Fitting a nanobody to a helical face of a bacterial toxin

A protein surface that mixes charged and greasy side chains poses an awkward chemical problem. A binder has to cover the hydrocarbon while finding partners for any charges it takes away from water. The site studied here, on a toxin from Alphaproteobacteria (possibly one domain of it), was of this kind: largely helical, with a short strand alongside, and with acidic and basic residues set among aliphatic and aromatic ones.

Target sequence: MAEYRLSERTRADLIDIYDFTESRFGKYQAEAYYAGLIRSFGLLADFPLIGQQVDELAAGYRRFRFQSHLIFYTVQPDHVEIRAILHGAQDIRPQLFD

Starting nanobody: QVQLVESGGGLVQAGGSLRLSCAASGFTFSEASMRWYRQAPGKEREWVAAITSYNGRTYYADSVKGRFTISRDNAKNTVYLQMNSLKPEDTAVYYCNVGLVSVSGILFEYWGQGTQVTVSA

Computed backbone of the complex, before any changes:
Amino acid sequence: MAEYRLSERTRADLIDIYDFTESRFGKYQAEAYYAGLIRSFGLLADFPLIGQQVDELAAGYRRFRFQSHLIFYTVQPDHVEIRAILHGAQDIRPQLFD
Amino acid sequence: QVQLVESGGGLVQAGGSLRLSCAASGFTFSEASMRWYRQAPGKEREWVAAITSYNGRTYYADSVKGRFTISRDNAKNTVYLQMNSLKPEDTAVYYCNVGLVSVSGILFEYWGQGTQVTVSA
Repeated sequence: MAEYRLSERTRADLIDIYDFTESRFGKYQAEAYYAGLIRSFGLLADFPLIGQQVDELAAGYRRFRFQSHLIFYTVQPDHVEIRAILHGAQDIRPQLFD
Repeated sequence: QVQLVESGGGLVQAGGSLRLSCAASGFTFSEASMRWYRQAPGKEREWVAAITSYNGRTYYADSVKGRFTISRDNAKNTVYLQMNSLKPEDTAVYYCNVGLVSVSGILFEYWGQGTQVTVSA
């Protein structure tokens, strides 16, 4: 069975995205966007190689876009590990993945 | 086992200030997003402010922006709401709320019992 797990960093990113979205667009939109991110994690668990390789940012990392955000993850022997969720408009550099 | 206990509410005249506190237990406070909501009689509960766990970013409803400040003290497991320039429209029961995300992404929310704030003209 395909699994995903969220890093501590990702769990923080999710809360920040939820609170930001609620503050700007209200609770319904925050819940809908959050559900979309969760569905994307399920997709990545089912198809671990679907994201673009981005070894230049961090070794072994892959990237998958959901709307305004980029989901960064690594493939593990028995799951995908979701490493960070970053806004697509920001300047994404290797230092963000320490 | 999650517990949130609000305090600091009371009666204050318009233009005055109050500081609400929310003492938290039963979870790892430093990993939680803390929020304040309020509910006036006959109205829907509305979001007021939030402070994130990771970088301490703060967010405010337009109706309180510039007047209210949310803050947290991780050593005391406490979140605060400093309310300045209070208006009669701020009269409500104020609720503390915590958001927690599981390793699988389930969002859990927990609520306190609330503290009454009454702003008289």

All structures and outcomes below were computed, and none was measured at the bench. Residues are numbered sequentially along each chain, without an antibody numbering scheme. Changes were always made to the binder, and each round was compared with the template, meaning the best design so far.

Round 1 made T52S+I106T. In CDR2, T52 had rested against target D16, while I106 in CDR3 had only grazed target Y34. The pair gave a predicted gain and became the template. S52 now donated a hydrogen bond to D16, and T106 remained marginal. Shedding a methyl group may have let the hydroxyl turn toward the carboxylate, although the two changes were not separated.

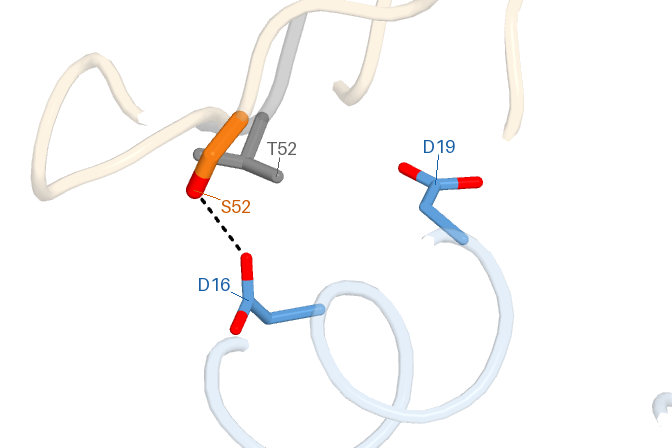
T52S beside target D16 and D19, with the old side chain in gray, the new one in orange and target residues in blue. The close-ups each come from a single predicted structure, whose polar contacts are dashed; the discussion ignores those that don't recur across predictions.

Round 2 tried G99W at the base of CDR3, where glycine had barely reached target I15. The result was a large predicted loss. Tryptophan did pack against target I15 and Y18, but binder L107 left Y18, and the hydrogen bonds from binder S33 to target D19 and binder Y37 to target E22 disappeared. The ring probably made room for itself at its neighbors' expense.

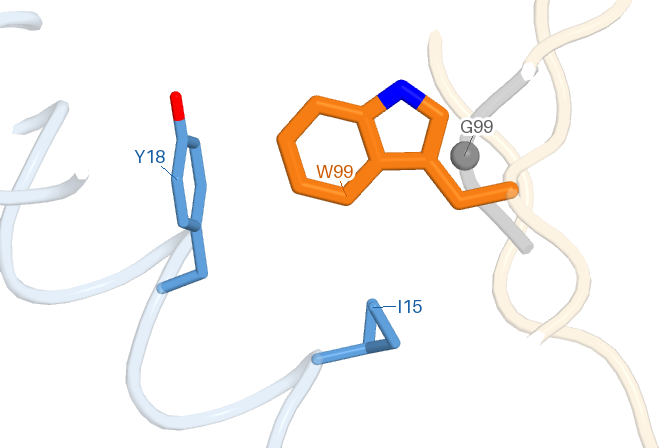
G99W with target I15 and Y18.

Round 3 turned to CDR2 with Y59H. The tyrosine had hydrogen-bonded to target D16 and lain across D19, F20 and S23. A predicted loss followed. Histidine kept only the contact with F20, apparently too short to both cover this stretch of helix and reach the aspartate.

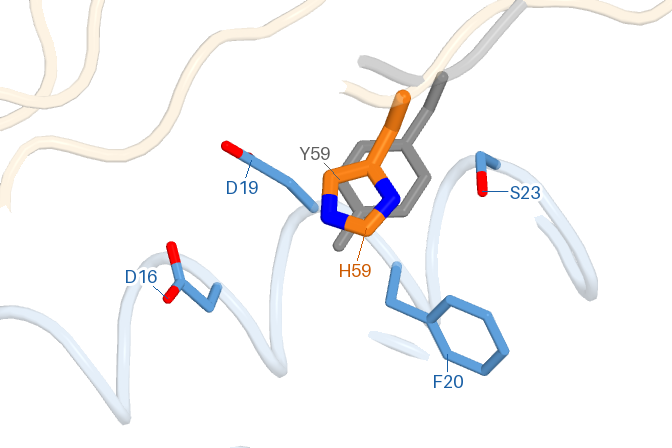
Y59H with target D16, D19, F20 and S23.

Round 4 combined V101E+V103Q in CDR3. V101 had packed against target R11 and I15, with a backbone hydrogen bond to R11, whereas V103 had only brushed target L6 and R11. This too was a predicted loss. E101 kept the packing and found target Y34, but the backbone bond was gone, and Q103 stayed peripheral. Elsewhere some packing shifted, and binder E109 came near the like-charged target E31. A carboxylate beside I15 may have been costly, though neither change was tested alone.

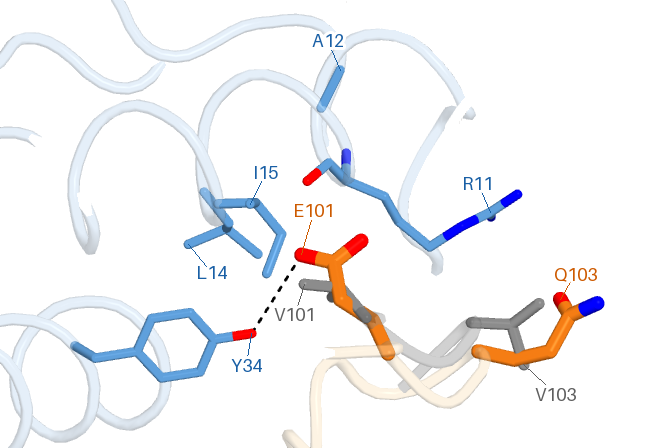
V101E+V103Q with target R11, A12, L14, I15 and Y34.

In round 5, R35G removed the CDR1 arginine that formed a salt bridge with target D19. The predicted loss was large, and the binder could no longer be placed on the target with confidence. Since nothing else had changed, the arginine was likely an anchor, supplying the countercharge for an aspartate covered by the binder.

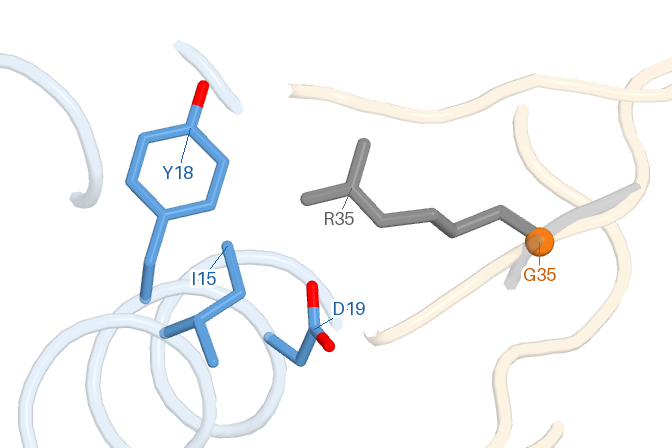
R35G laid onto the earlier design's pose, with target I15, Y18 and D19.

Round 6 tested E109D in CDR3, shortening the side chain that formed a salt bridge with target K27. It produced a predicted loss. Aspartate made no lasting contact with the target, and binder S33 and Y37 lost their hydrogen bonds as well. The charge was unchanged, so the missing methylene, and the reach it gave, seemed to matter.

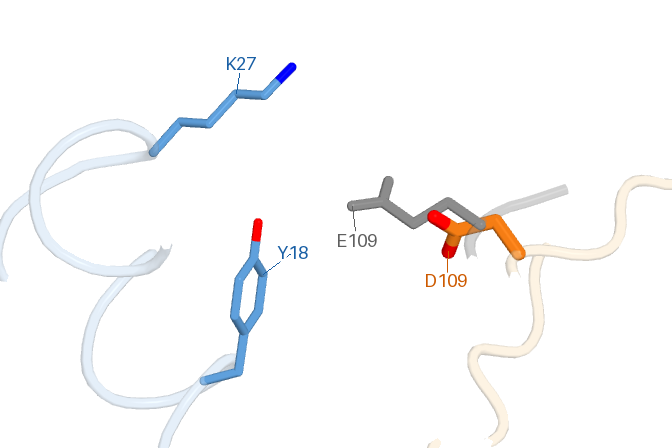
E109D with target Y18 and K27.

Round 7 made S53N in CDR2, where serine had just skimmed target I15. The prediction was essentially unchanged, and the template was kept. Asparagine touched target A12 and I15 only lightly, as might be expected of a position at the rim.

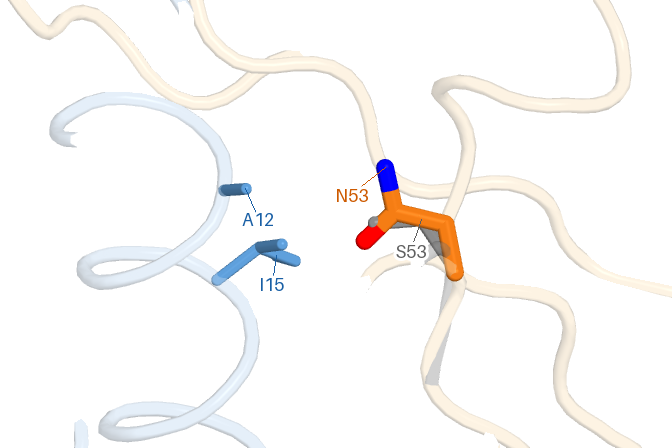
S53N with target A12 and I15.

Round 8 introduced S33H in CDR1. The serine had sat against target I15 and hydrogen-bonded to D19. A large predicted loss resulted. Histidine packed against I15, D16 and D19, but its hydrogen bond went to D16 instead, and binder Y54 lost touch with target A12. The space seemed to suit a small hydroxyl, and a ring that touched more of the helix fitted it less well.

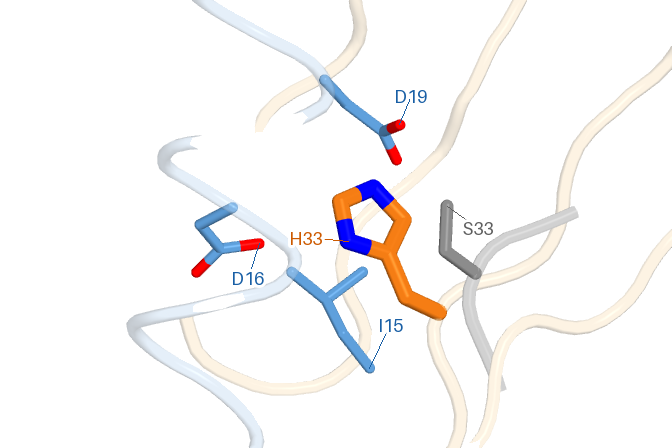
S33H with target I15, D16 and D19.

Round 9 paired R35Y+V103Y, replacing the salt bridge partner of target D19 and the valine lying loosely by target L6 and R11. The outcome was a large predicted loss, with no reliable binding pose. Tyrosine cannot balance the charge of an aspartate, and since losing R35 alone had done as much harm, the effect of Y103 could not be read.

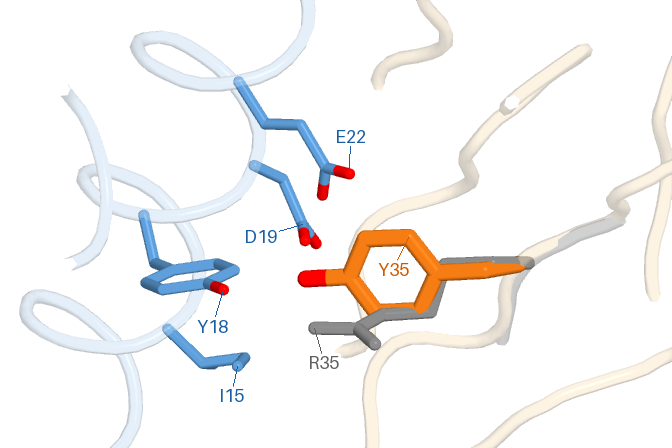
R35Y laid onto the earlier design's pose, with target I15, Y18, D19 and E22.

Round 10 made V103Q+L107P. V103 had little contact with the target, while L107, also in CDR3, had packed against target Y18 and Y34. The pair brought a large predicted loss and left the binder's position uncertain. Q103 had been compatible with a pose in round 4, so suspicion fell on proline, which would remove leucine's reach toward the aromatic rings and constrain the loop. That remained an inference.

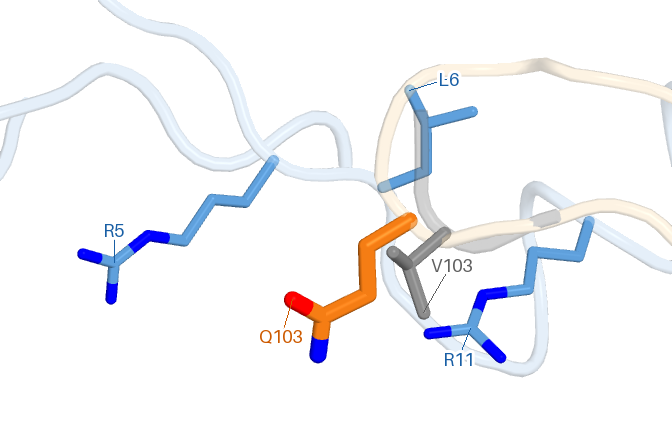
V103Q with target R5, L6 and R11.

Round 11 tried N55R+T106I. N55 in CDR2 had been at the fringe of target D16, and T106 at the fringe of target Y34. There was no clear predicted gain or loss, and the template stood. R55 found no stable partner and I106 stayed marginal, while binder Y37 lost its bond to target E22 and binder Y54 left target A12. Placing a positive charge near an acid evidently did not guarantee a salt bridge.

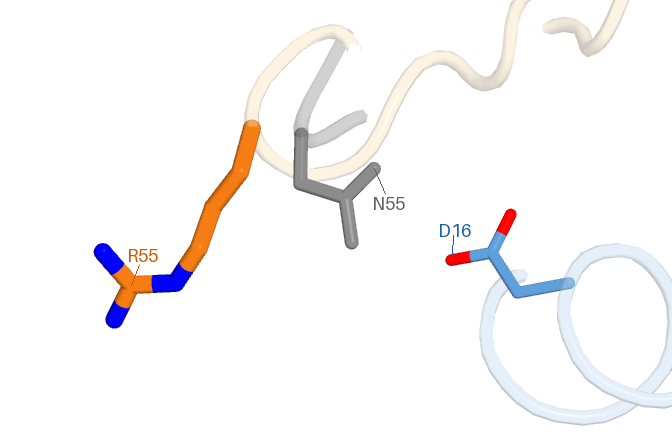
N55R with target D16.

Round 12 made R57K+V101T. R57 in CDR2 had formed a salt bridge with target D16, and V101 had lain against target R11 and I15. These conservative changes gave a predicted loss. Lysine barely reached D16, whereas threonine kept valine's packing and backbone bond. The lost salt bridge was the visible difference, but a hydroxyl next to I15 could also have contributed.

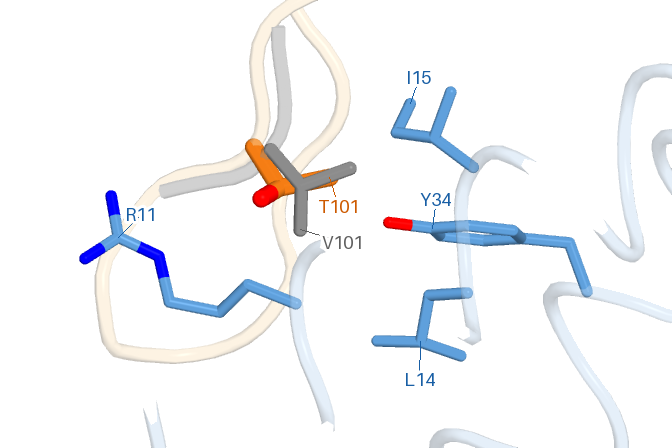
V101T with target R11, L14, I15 and Y34.

Round 13 combined Y59R+G105L. Y59 had spanned the target helix from D16 to S23, and G105 in CDR3 had made a backbone hydrogen bond to target Y34. The design suffered a large predicted loss. Leucine kept that bond and added packing against target Y4, L6 and I38, but R59 retained only F20. Binder S33 and A50 both lost contacts with target D19, and binder W47 left target E22. New packing at one end apparently failed to repay disruption at the other, though the blame could not be divided.

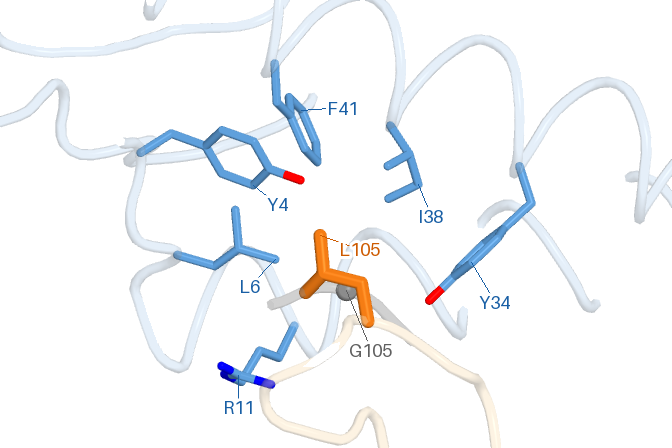
G105L with target Y4, L6, R11, Y34, I38 and F41.

Round 14 made R35E+E109F, altering the residues that formed salt bridges with target D19 and K27. The predicted loss was large, and no dependable pose emerged. In the earlier arrangement, glutamate would have faced the like charge of D19, and phenylalanine would have offered K27 no countercharge. Either could have been damaging.

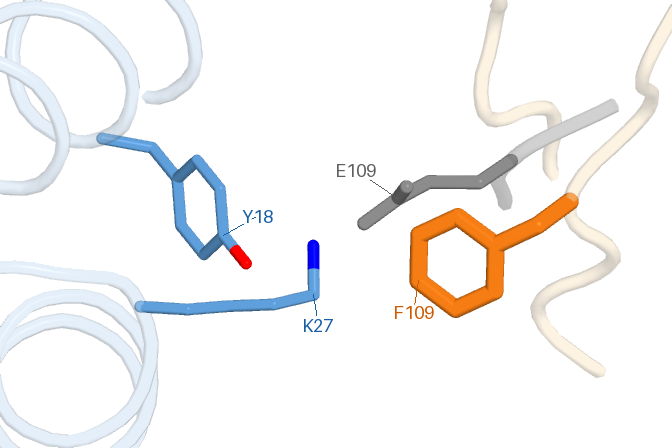
E109F laid onto the earlier design's pose, with target Y18 and K27.

Round 15 tested A50N in CDR2, where the alanine methyl had packed against target D19. It ended in a predicted loss. Asparagine hardly touched D19, and although binder V101 picked up target L14, binder Y37 and W47 lost their contacts with target E22 and binder Y59 lost its bond to target D16. The larger amide probably crowded a closely fitted region.

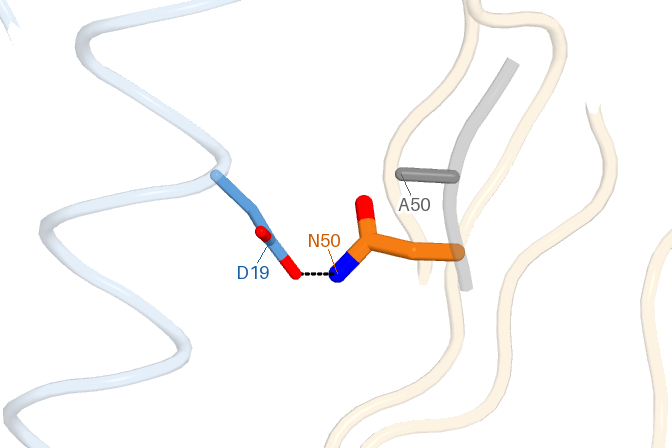
A50N with target D19.

Round 16 joined Y54R+V101I. Y54 in CDR2 had rested on target A12, and V101 on target R11 and I15. Together they gave a predicted loss. R54 kept A12 and formed a salt bridge with target D13, but also approached the positive target R9. I101 extended its packing to target L14 and Y34, while binder S33 and Y59 lost their hydrogen bonds. Repulsion or a small shift of the binder may have outweighed the additions.

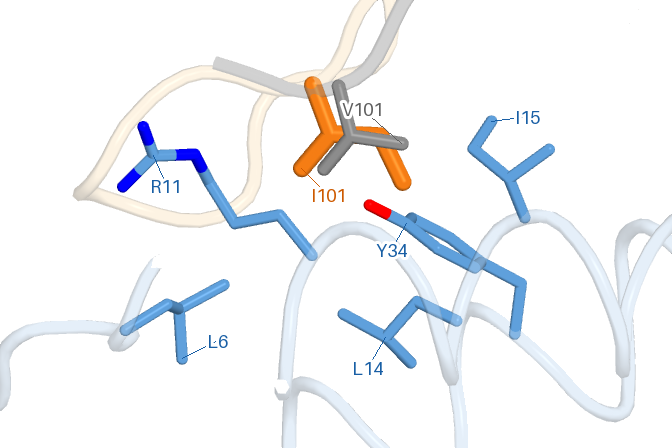
V101I with target L6, R11, L14, I15 and Y34.

Round 17 made E109Y alone, again replacing the partner of target K27. This was a large predicted loss. Tyrosine only brushed target Y18, binder S33 switched its hydrogen bond from target D19 to D16, and binder W47 and A50 lost packing against target E22 and D19, respectively. As with aspartate, the damage spread, suggesting that the bridge to K27 helped hold the whole binder in register.

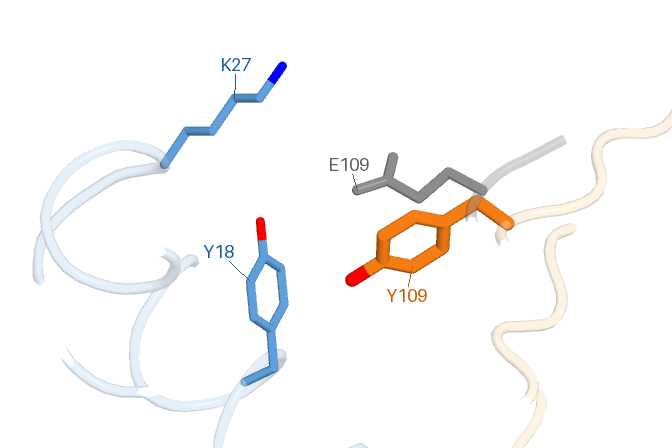
E109Y with target Y18 and K27.

Round 18 tried Y54G, removing the ring that had packed against target A12. The change delivered a predicted gain and became the template. Glycine made no persistent contact with the target, so the contacts did not explain the result. One possibility was that it let the CDR2 turn relax.

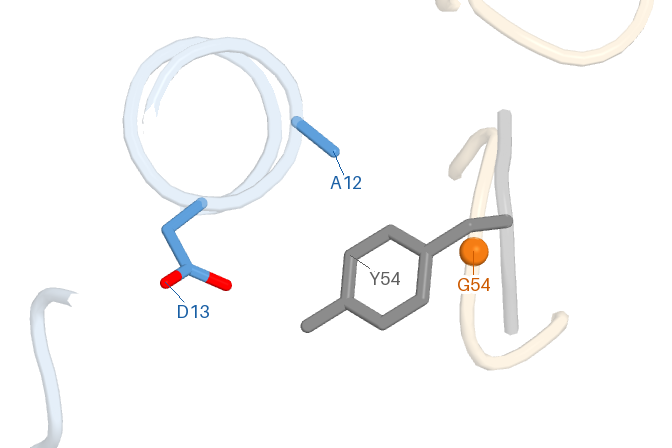
Y54G with target A12 and D13.

The best design overall therefore carried T52S+I106T+Y54G. It represented a large predicted gain over the starting nanobody, and its interface was modelled with confidence.

Final nanobody: QVQLVESGGGLVQAGGSLRLSCAASGFTFSEASMRWYRQAPGKEREWVAAISSGNGRTYYADSVKGRFTISRDNAKNTVYLQMNSLKPEDTAVYYCNVGLVSVSGTLFEYWGQGTQVTVSA

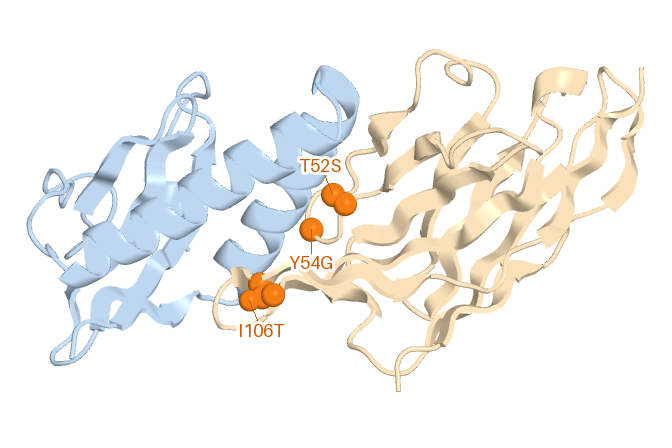
The whole final complex, with the target in pale blue, the binder in pale orange and the side chains that differ from the start as orange spheres.

Taken together, the predictions favored a binder built around target D19, with arginine at binder position 35 to pair with it, a small hydroxyl at 33 to hydrogen-bond to it, and alanine at 50 to pack against it. They favored a full-length glutamate at 109 to reach target K27, and tyrosine at 59 to span the helix from D16 to S23. Framework residues Y37 and W47 supported this arrangement at target E22 and S23. With less certainty, because the changes came in pairs, they favored arginine at 57, valine at 101 against target R11 and I15, and leucine at 107 against target Y18 and Y34, alongside backbone hydrogen bonds from CDR3 to target Y4, R11 and Y34.

Glycine was preferred to tyrosine at binder position 54, while 53, 55 and 106 appeared tolerant of the substitutions tried. The predictions argued against rings at 33 and 99, extra bulk at 50, and any weakening of the salt bridges to target D19 and K27. Added contacts repeatedly failed to help when they came at the cost of the close polar fit around D19.